User: The target is an IS110 family transposase from Paenibacillus, possibly a single domain: MEPVVGVDVAKGSSVIQAFQKRNEPVGKAIVIEHVASGFEQFTEVLGALQAETGVAPVVVLEATGHYHRALVSCLNRSGYTYYIVNPLPSNRAKGTQFTQS

The starting binder is a nanobody: QVQLVESGGGLVQAGGSLRLSCAASGRGFRLFGFAWFRQAPGKEREFVAAVRNNGKTEYADSVKGRFTISRDNAKNTVFLQMNSLKPEDTAVYYCAAIFVATRDFSSSDDDYWGQGTQVTVSS

Co-folded model of the target and the binder:
């Protein structure tokens, strides 16, 4: 199973949680600011998770509007696969919208 | 999720050396930085040294040049080499695991701490 980083995107900041496998969180949730230092924190988590597991993580972004644009730009430059999902609670659509990585 | 066990403490004369070890078990060793803290009787726990998951180190001023922190990712072990020991270094030394991208290694976050190992430096 691929490692995952879940991201709850908000205005100016995001909450991220790493998972080594489905249902296996590792570490605590981290708040990152949508500035260069926060994106550095984000890529540190992605790189560390990849080094630990040997597999590039998949990123799942929960976002509305356009607050996620800077994060997506970061992910595109870094080459990570990501999905943007609706933040609706409890939805079971497997809300995966494939976007170009 | 990570369990830490310290070893290598003991009694040593001033000017001597000790090497502490912190064996980590559980998953995700490379997702953590590690730090050593110490607590003398009647005093607050204080930061000693840290090593991030990328190998970058940080030291308290009181130990710079005398102590060296390192990590061995293959053995899931963190070390603190303590040289030129002084009586004021006497304390219980604790290993702590700090998730990657945490900005403040000096913060006392209680999630992943070892039980400590006693270091006693006699004059």
């Amino acid at each position: 199973m691929e490692p995952v980083v879940g991201v709850d995107v908000a205005k100016g900041s995001s909450v991220i949680q790493a998972f080594q496998k489905r249902n296996e969180p590792v570490g605590k949730a981290i708040v990152i600011e949508h500035v260069a230092s926060g994106f550095e924190q984000f890529t540190e988590v992605l790189g560390a998770l990849q080094a630990e597991t040997g597999v590039a993580p998949v990123v799942v972004l929960e976002a509305t509007g356009h607050y996620h644009r800077a994060l997506v730009s970061c992910l595109n430059r870094s080459g990570y696969t990501y999905y943007i999902v609706n933040p609706l609670p409890s939805n079971r659509a497997k809300g995966t919208q494939f976007t170009q990585s | 999720q990570v369990q830490l066990v310290e070893s290598g403490g003991g009694l040593v004369q001033a000017g001597g050396s000790l090497r502490l070890s912190c064996a980590a078990s559980g998953r995700g060793f490379r997702l953590f930085g590690f730090a050593w803290f110490r607590q003398a009787p009647g005093k607050e726990r204080e930061f000693v040294a840290a090593v991030r998951n990328n190998g970058k180190t940080e030291y308290a001023d009181s130990v710079k040049g005398r102590f060296t922190i390192s990590r061995d990712n293959a053995k899931n072990t963190v070390f603190l080499q303590m040289n030129s020991l002084k009586p004021e270094d006497t304390a219980v030394y604790y290993c702590a695991a700090i998730f990657v991208a945490t900005r403040d290694f000096s913060s006392s976050d209680d999630d992943y701490w070892g039980q400590g190992t006693q270091v006693t430096v006699s004059s």

Where does it sit?

Model: Its CDR1 and CDR3 loops meet a target helix bearing Q41 to E52, and the neighbouring stretch from Q20 to I30. Numbering is sequential along each chain, with no antibody scheme. All structures and outcomes here come from a prediction model, and real binding may differ.

User: The first mutant edits the binder with F29W and L31I. In CDR1, F29 grazes target E52, while L31 rests against target V26, A48, L49 and E52. Is this likely to hurt the interaction?

Model: Yes, it likely does. No reliable pose emerges. Isoleucine's early branch may fit the hydrophobic patch poorly, or tryptophan may be too bulky.

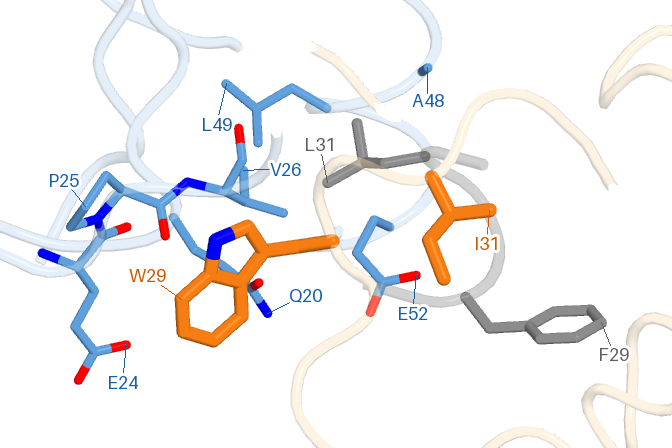
F29W and L31I overlaid on the earlier pose near target V26, L49 and E52, with old side chains gray, new ones orange and target residues blue. Only one of the repeated predictions is pictured each time, with dashes for its possible hydrogen bonds; the text counts only contacts that most of the models share.

User: F32 in CDR1 brushes target V26 and G27. Rate F32Y as positive, negative or null for affinity.

Model: Positive, most likely, making this the running best. Y32 only brushes target G27, so the contacts don't explain the gain.

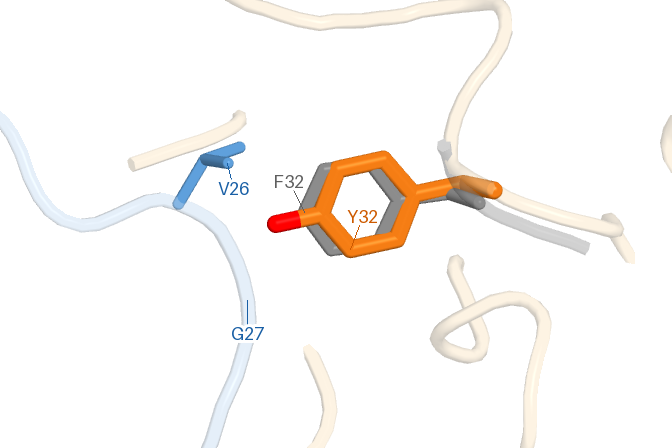
F32Y beside target V26 and G27.

User: Next come Y32A and R103W. Y32 has that light contact, and R103 in CDR3 lies against target Q41 and forms a salt bridge with E44. Tighter or looser than the running best?

Model: Much looser, the model predicts, with no dependable pose. Losing either the ring or the charge pairing could be responsible.

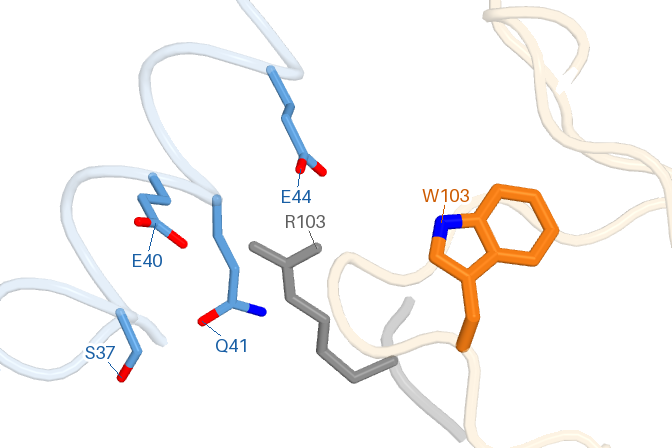
R103W overlaid on the earlier pose near target Q41 and E44.

User: G28's backbone hydrogen-bonds to target E52, F99 contacts target G27, I30 and V45, and D110 skims target K28. Would G28Y, F99P and D110S together hurt?

Model: Yes, probably badly, and the placement becomes uncertain. Replacing flexible glycine or introducing rigid proline could distort a loop, but no edit is isolated.

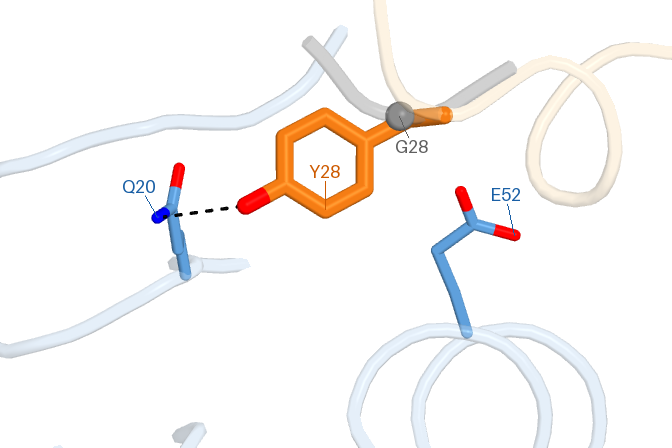
G28Y near target Q20 and E52.

User: R30 leans on target E52 and hydrogen-bonds to it through the backbone; S107 in CDR3 has no steady contact. How do R30L and S107G rate?

Model: Most likely positive, and both carry forward. L30 keeps the backbone bond and lies against target A51 and E52, while binder D111 regains a salt bridge to target K28. Leucine may suit the helix surface, though S107G could contribute.

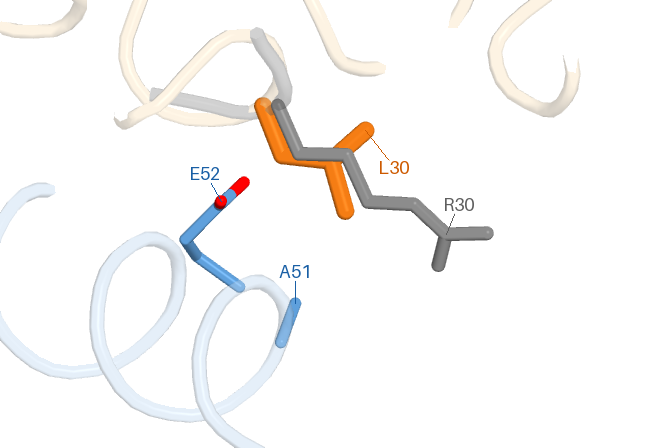
R30L beside target A51 and E52.

User: G33 makes no lasting contact, and F99 touches target G27, I30 and V45. Is the G33Q, F99H mutant tighter or looser?

Model: Predicted tighter, so it becomes the running best. Q33 stays off the target, and H99 retains only target I30. Binder R27 trades target Q20 and the E24 salt bridge for a hydrogen bond to P25's backbone, and binder V100 leaves target A48. These changes don't readily explain the improvement.

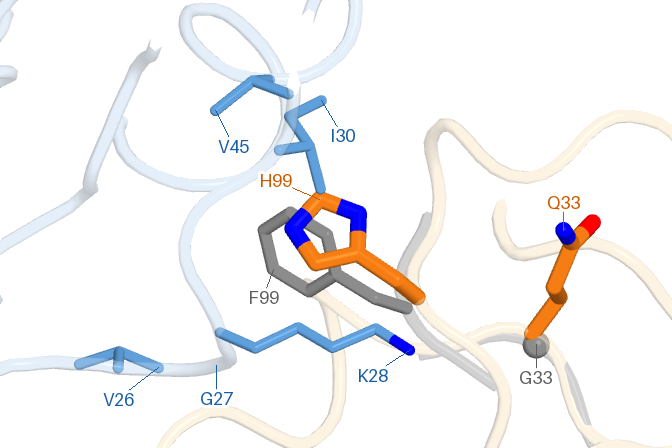
F99H and G33Q with target G27, I30 and V45.

User: R27 touches target E24, P25 and V26; L30 sits on target A51 and E52; R103 meets target Q41 and E44. Do R27Y, L30F and R103G harm binding?

Model: Yes, severely by prediction, leaving no trustworthy pose. Removing two arginines beside target glutamates may cost electrostatic attraction, although phenylalanine could also fit poorly.

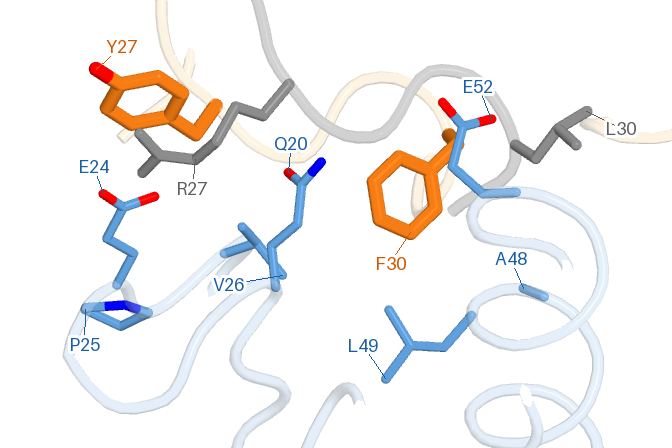
R27Y and L30F near target E24, V26 and E52.

User: D110 in CDR3 hardly reaches target K28. Positive, negative or null for D110Q?

Model: Null, most likely, so the running best stands. Q110 rests against target K28 with a backbone hydrogen bond, and binder V100 recovers target A48. The new contacts may merely offset losing a negative charge near lysine.

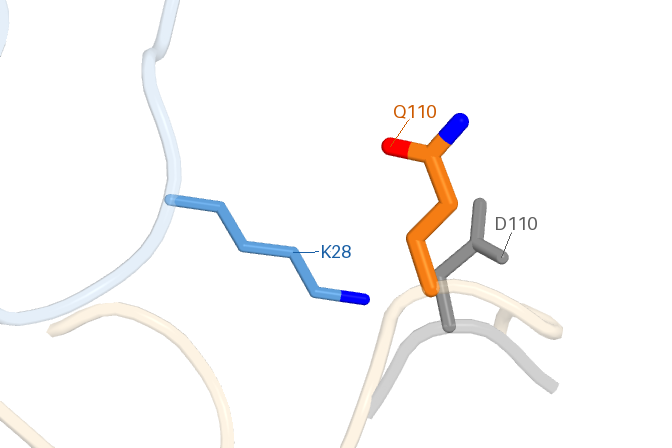
D110Q beside target K28.

User: E58 in CDR2 has no steady contact. Does E58K bind more tightly or loosely?

Model: Neither; predicted affinity is about the same, and the edit is dropped. K58 stays away too, which may explain the tolerance. Binder R52 gains a salt bridge with target E44, while binder R27 slips off target E24.

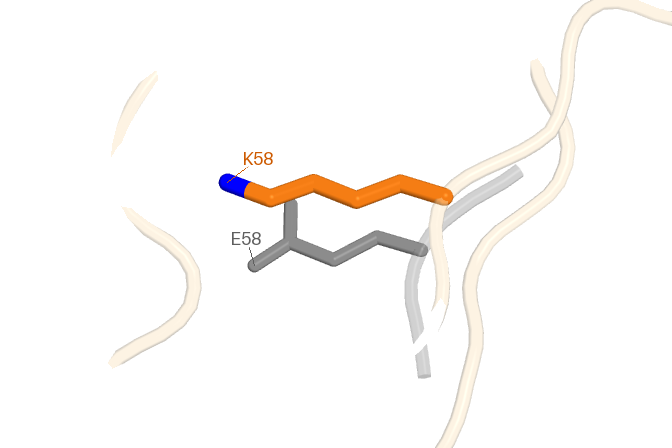
E58K, with no target residue close enough to draw.

User: L31 contacts target V26, A48 and L49. A101 in CDR3 sits against target Q41, with a backbone hydrogen bond. Are L31M and A101N damaging?

Model: Yes, probably very damaging. The model cannot place this mutant confidently. Either longer side chain might disturb a close fit.

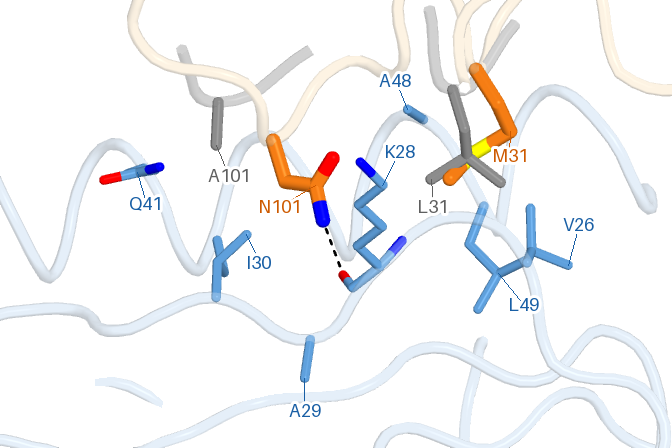
L31M and A101N near target V26, Q41 and L49.

User: How does A101T alone rate, at that same contact with target Q41?

Model: Strongly negative, most likely, with no convincing pose. Position 101 appears to have little room beyond a methyl group, so threonine may push the backbone away from target Q41.

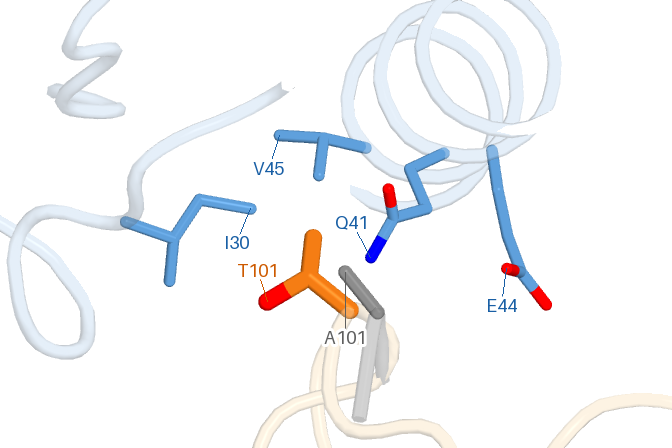
A101T overlaid on the earlier pose near target I30, Q41 and V45.

User: R27 hydrogen-bonds to target P25, G28 to target E52, and A101 to target Q41. Tighter or looser with R27V, G28R and A101Y?

Model: Far looser in the prediction, and without a reliable pose. Tyrosine fits the idea of crowding at 101, but the CDR1 edits may also matter.

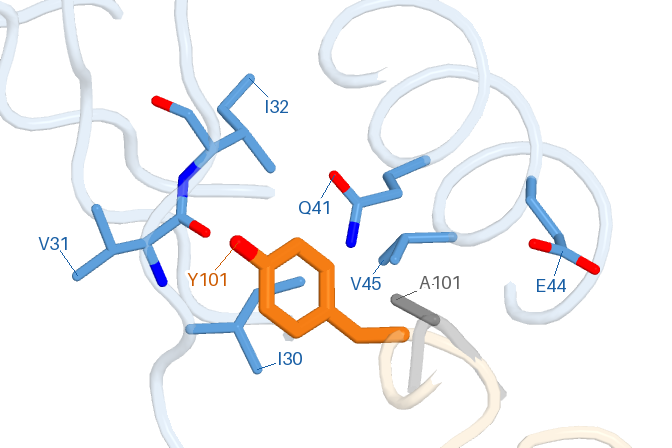
A101Y overlaid on the earlier pose near target I30, Q41 and V45.

User: S106 in CDR3 makes no persistent contact. Will S106T hurt?

Model: No, the interaction probably stays about the same, and the running best remains. T106 is also clear of the target, presumably leaving room for its methyl. Binder R27 picks up target Q20.

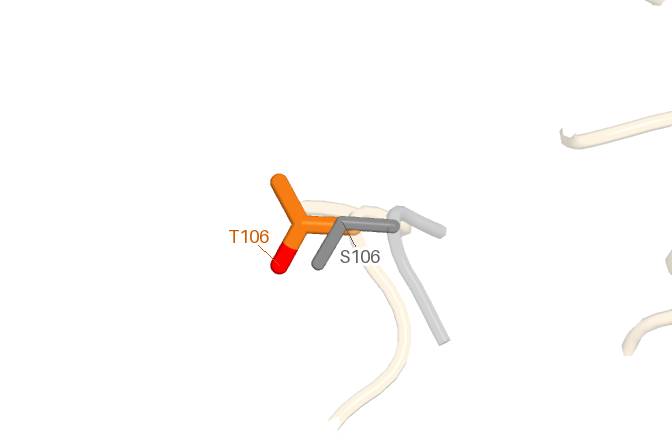
S106T, with no target residue within drawing range.

User: Neither K56 in CDR2 nor F105 in CDR3 steadily touches the target. Rate K56R with F105A.

Model: Negative, most likely, so the pair is set aside. Neither new residue makes steady contact, and binder R27 loses its packing on target E24. Any effect is presumably indirect.

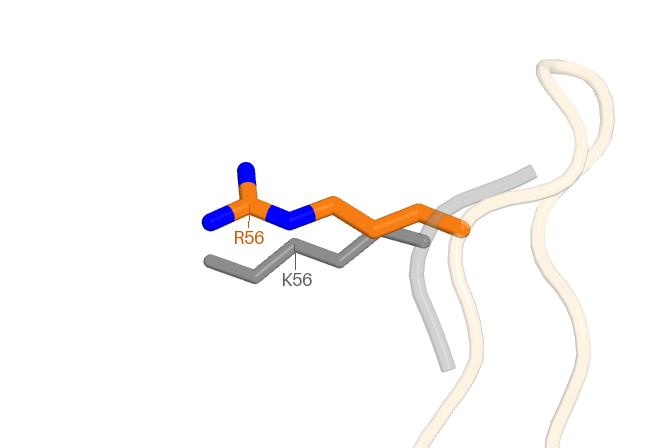
K56R, with no target residue near enough to show.

User: F105 and S106 lie off the interface, and D110 grazes target K28. Is the F105A, S106T, D110Q mutant tighter or looser?

Model: Tighter, as modelled, and all three join the running best. None holds a steady contact, but binder D111 now lies against target K28 in a salt bridge, while binder V100 loses target V45. CDR3 may settle differently. S106T and D110Q were each neutral alone, so the gain could come from F105A or the combination.

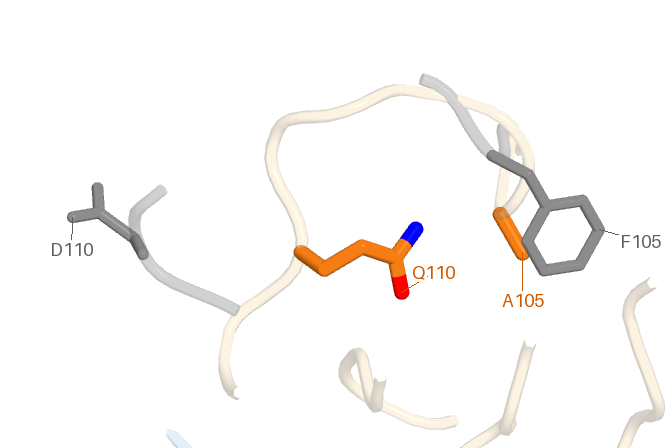
D110Q and F105A, with the old binder overlaid on the new pose and no target residue close enough to draw.

User: L31 nestles among target V26, A48, L49 and E52. Is L31Y likely to hurt?

Model: Yes, a large loss is expected, with no credible pose. This patch seems shaped for leucine and unable to accommodate a bulky ring with a polar tip.

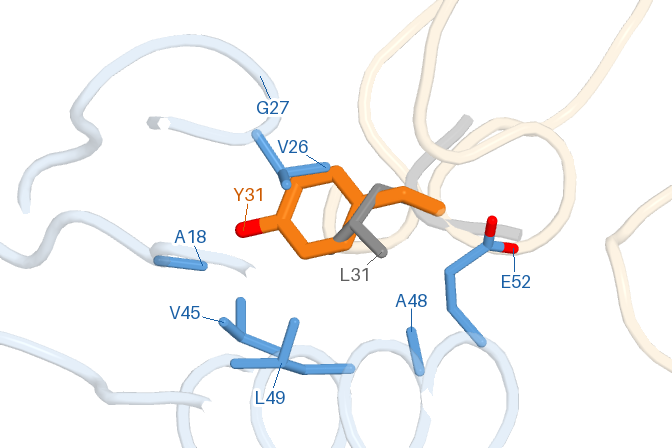
L31Y near target V26, A48, L49 and E52.

User: Which design is best overall?

Model: The one carrying R30L, F32Y, G33Q, F99H, F105A, S106T, S107G and D110Q. It is predicted to bind far better than the start, with moderate confidence in the interface: QVQLVESGGGLVQAGGSLRLSCAASGRGFLLYQFAWFRQAPGKEREFVAAVRNNGKTEYADSVKGRFTISRDNAKNTVFLQMNSLKPEDTAVYYCAAIHVATRDATGSDQDYWGQGTQVTVSS

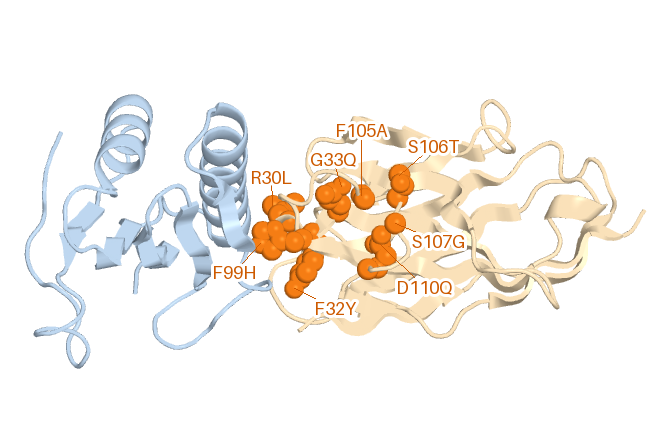
The final complex, with the target pale blue, the binder pale orange and changed side chains as orange spheres.

User: What does this target want from a binder?

Model: The predictions favor leucine at binder position 31 against target V26, A48 and L49, and alanine at 101 against target Q41. Binder positions 28 to 30 hydrogen-bond through their backbones to target E52, and V100 rests on target E44. Tyrosine is preferred to phenylalanine at 32. L30 and H99 fit, though each arrived with another edit.

Charges complement the target: binder R27 pairs with target E24, binder R52 with target E44, and binder D111 with target K28, while binder R103 lies along target Q41.

The clearest things to avoid are tyrosine at 31 and side chains larger than alanine at 101. Every mutant replacing binder R27, G28, L31 or R103 also fares worse, though mostly in combinations that leave the cause uncertain.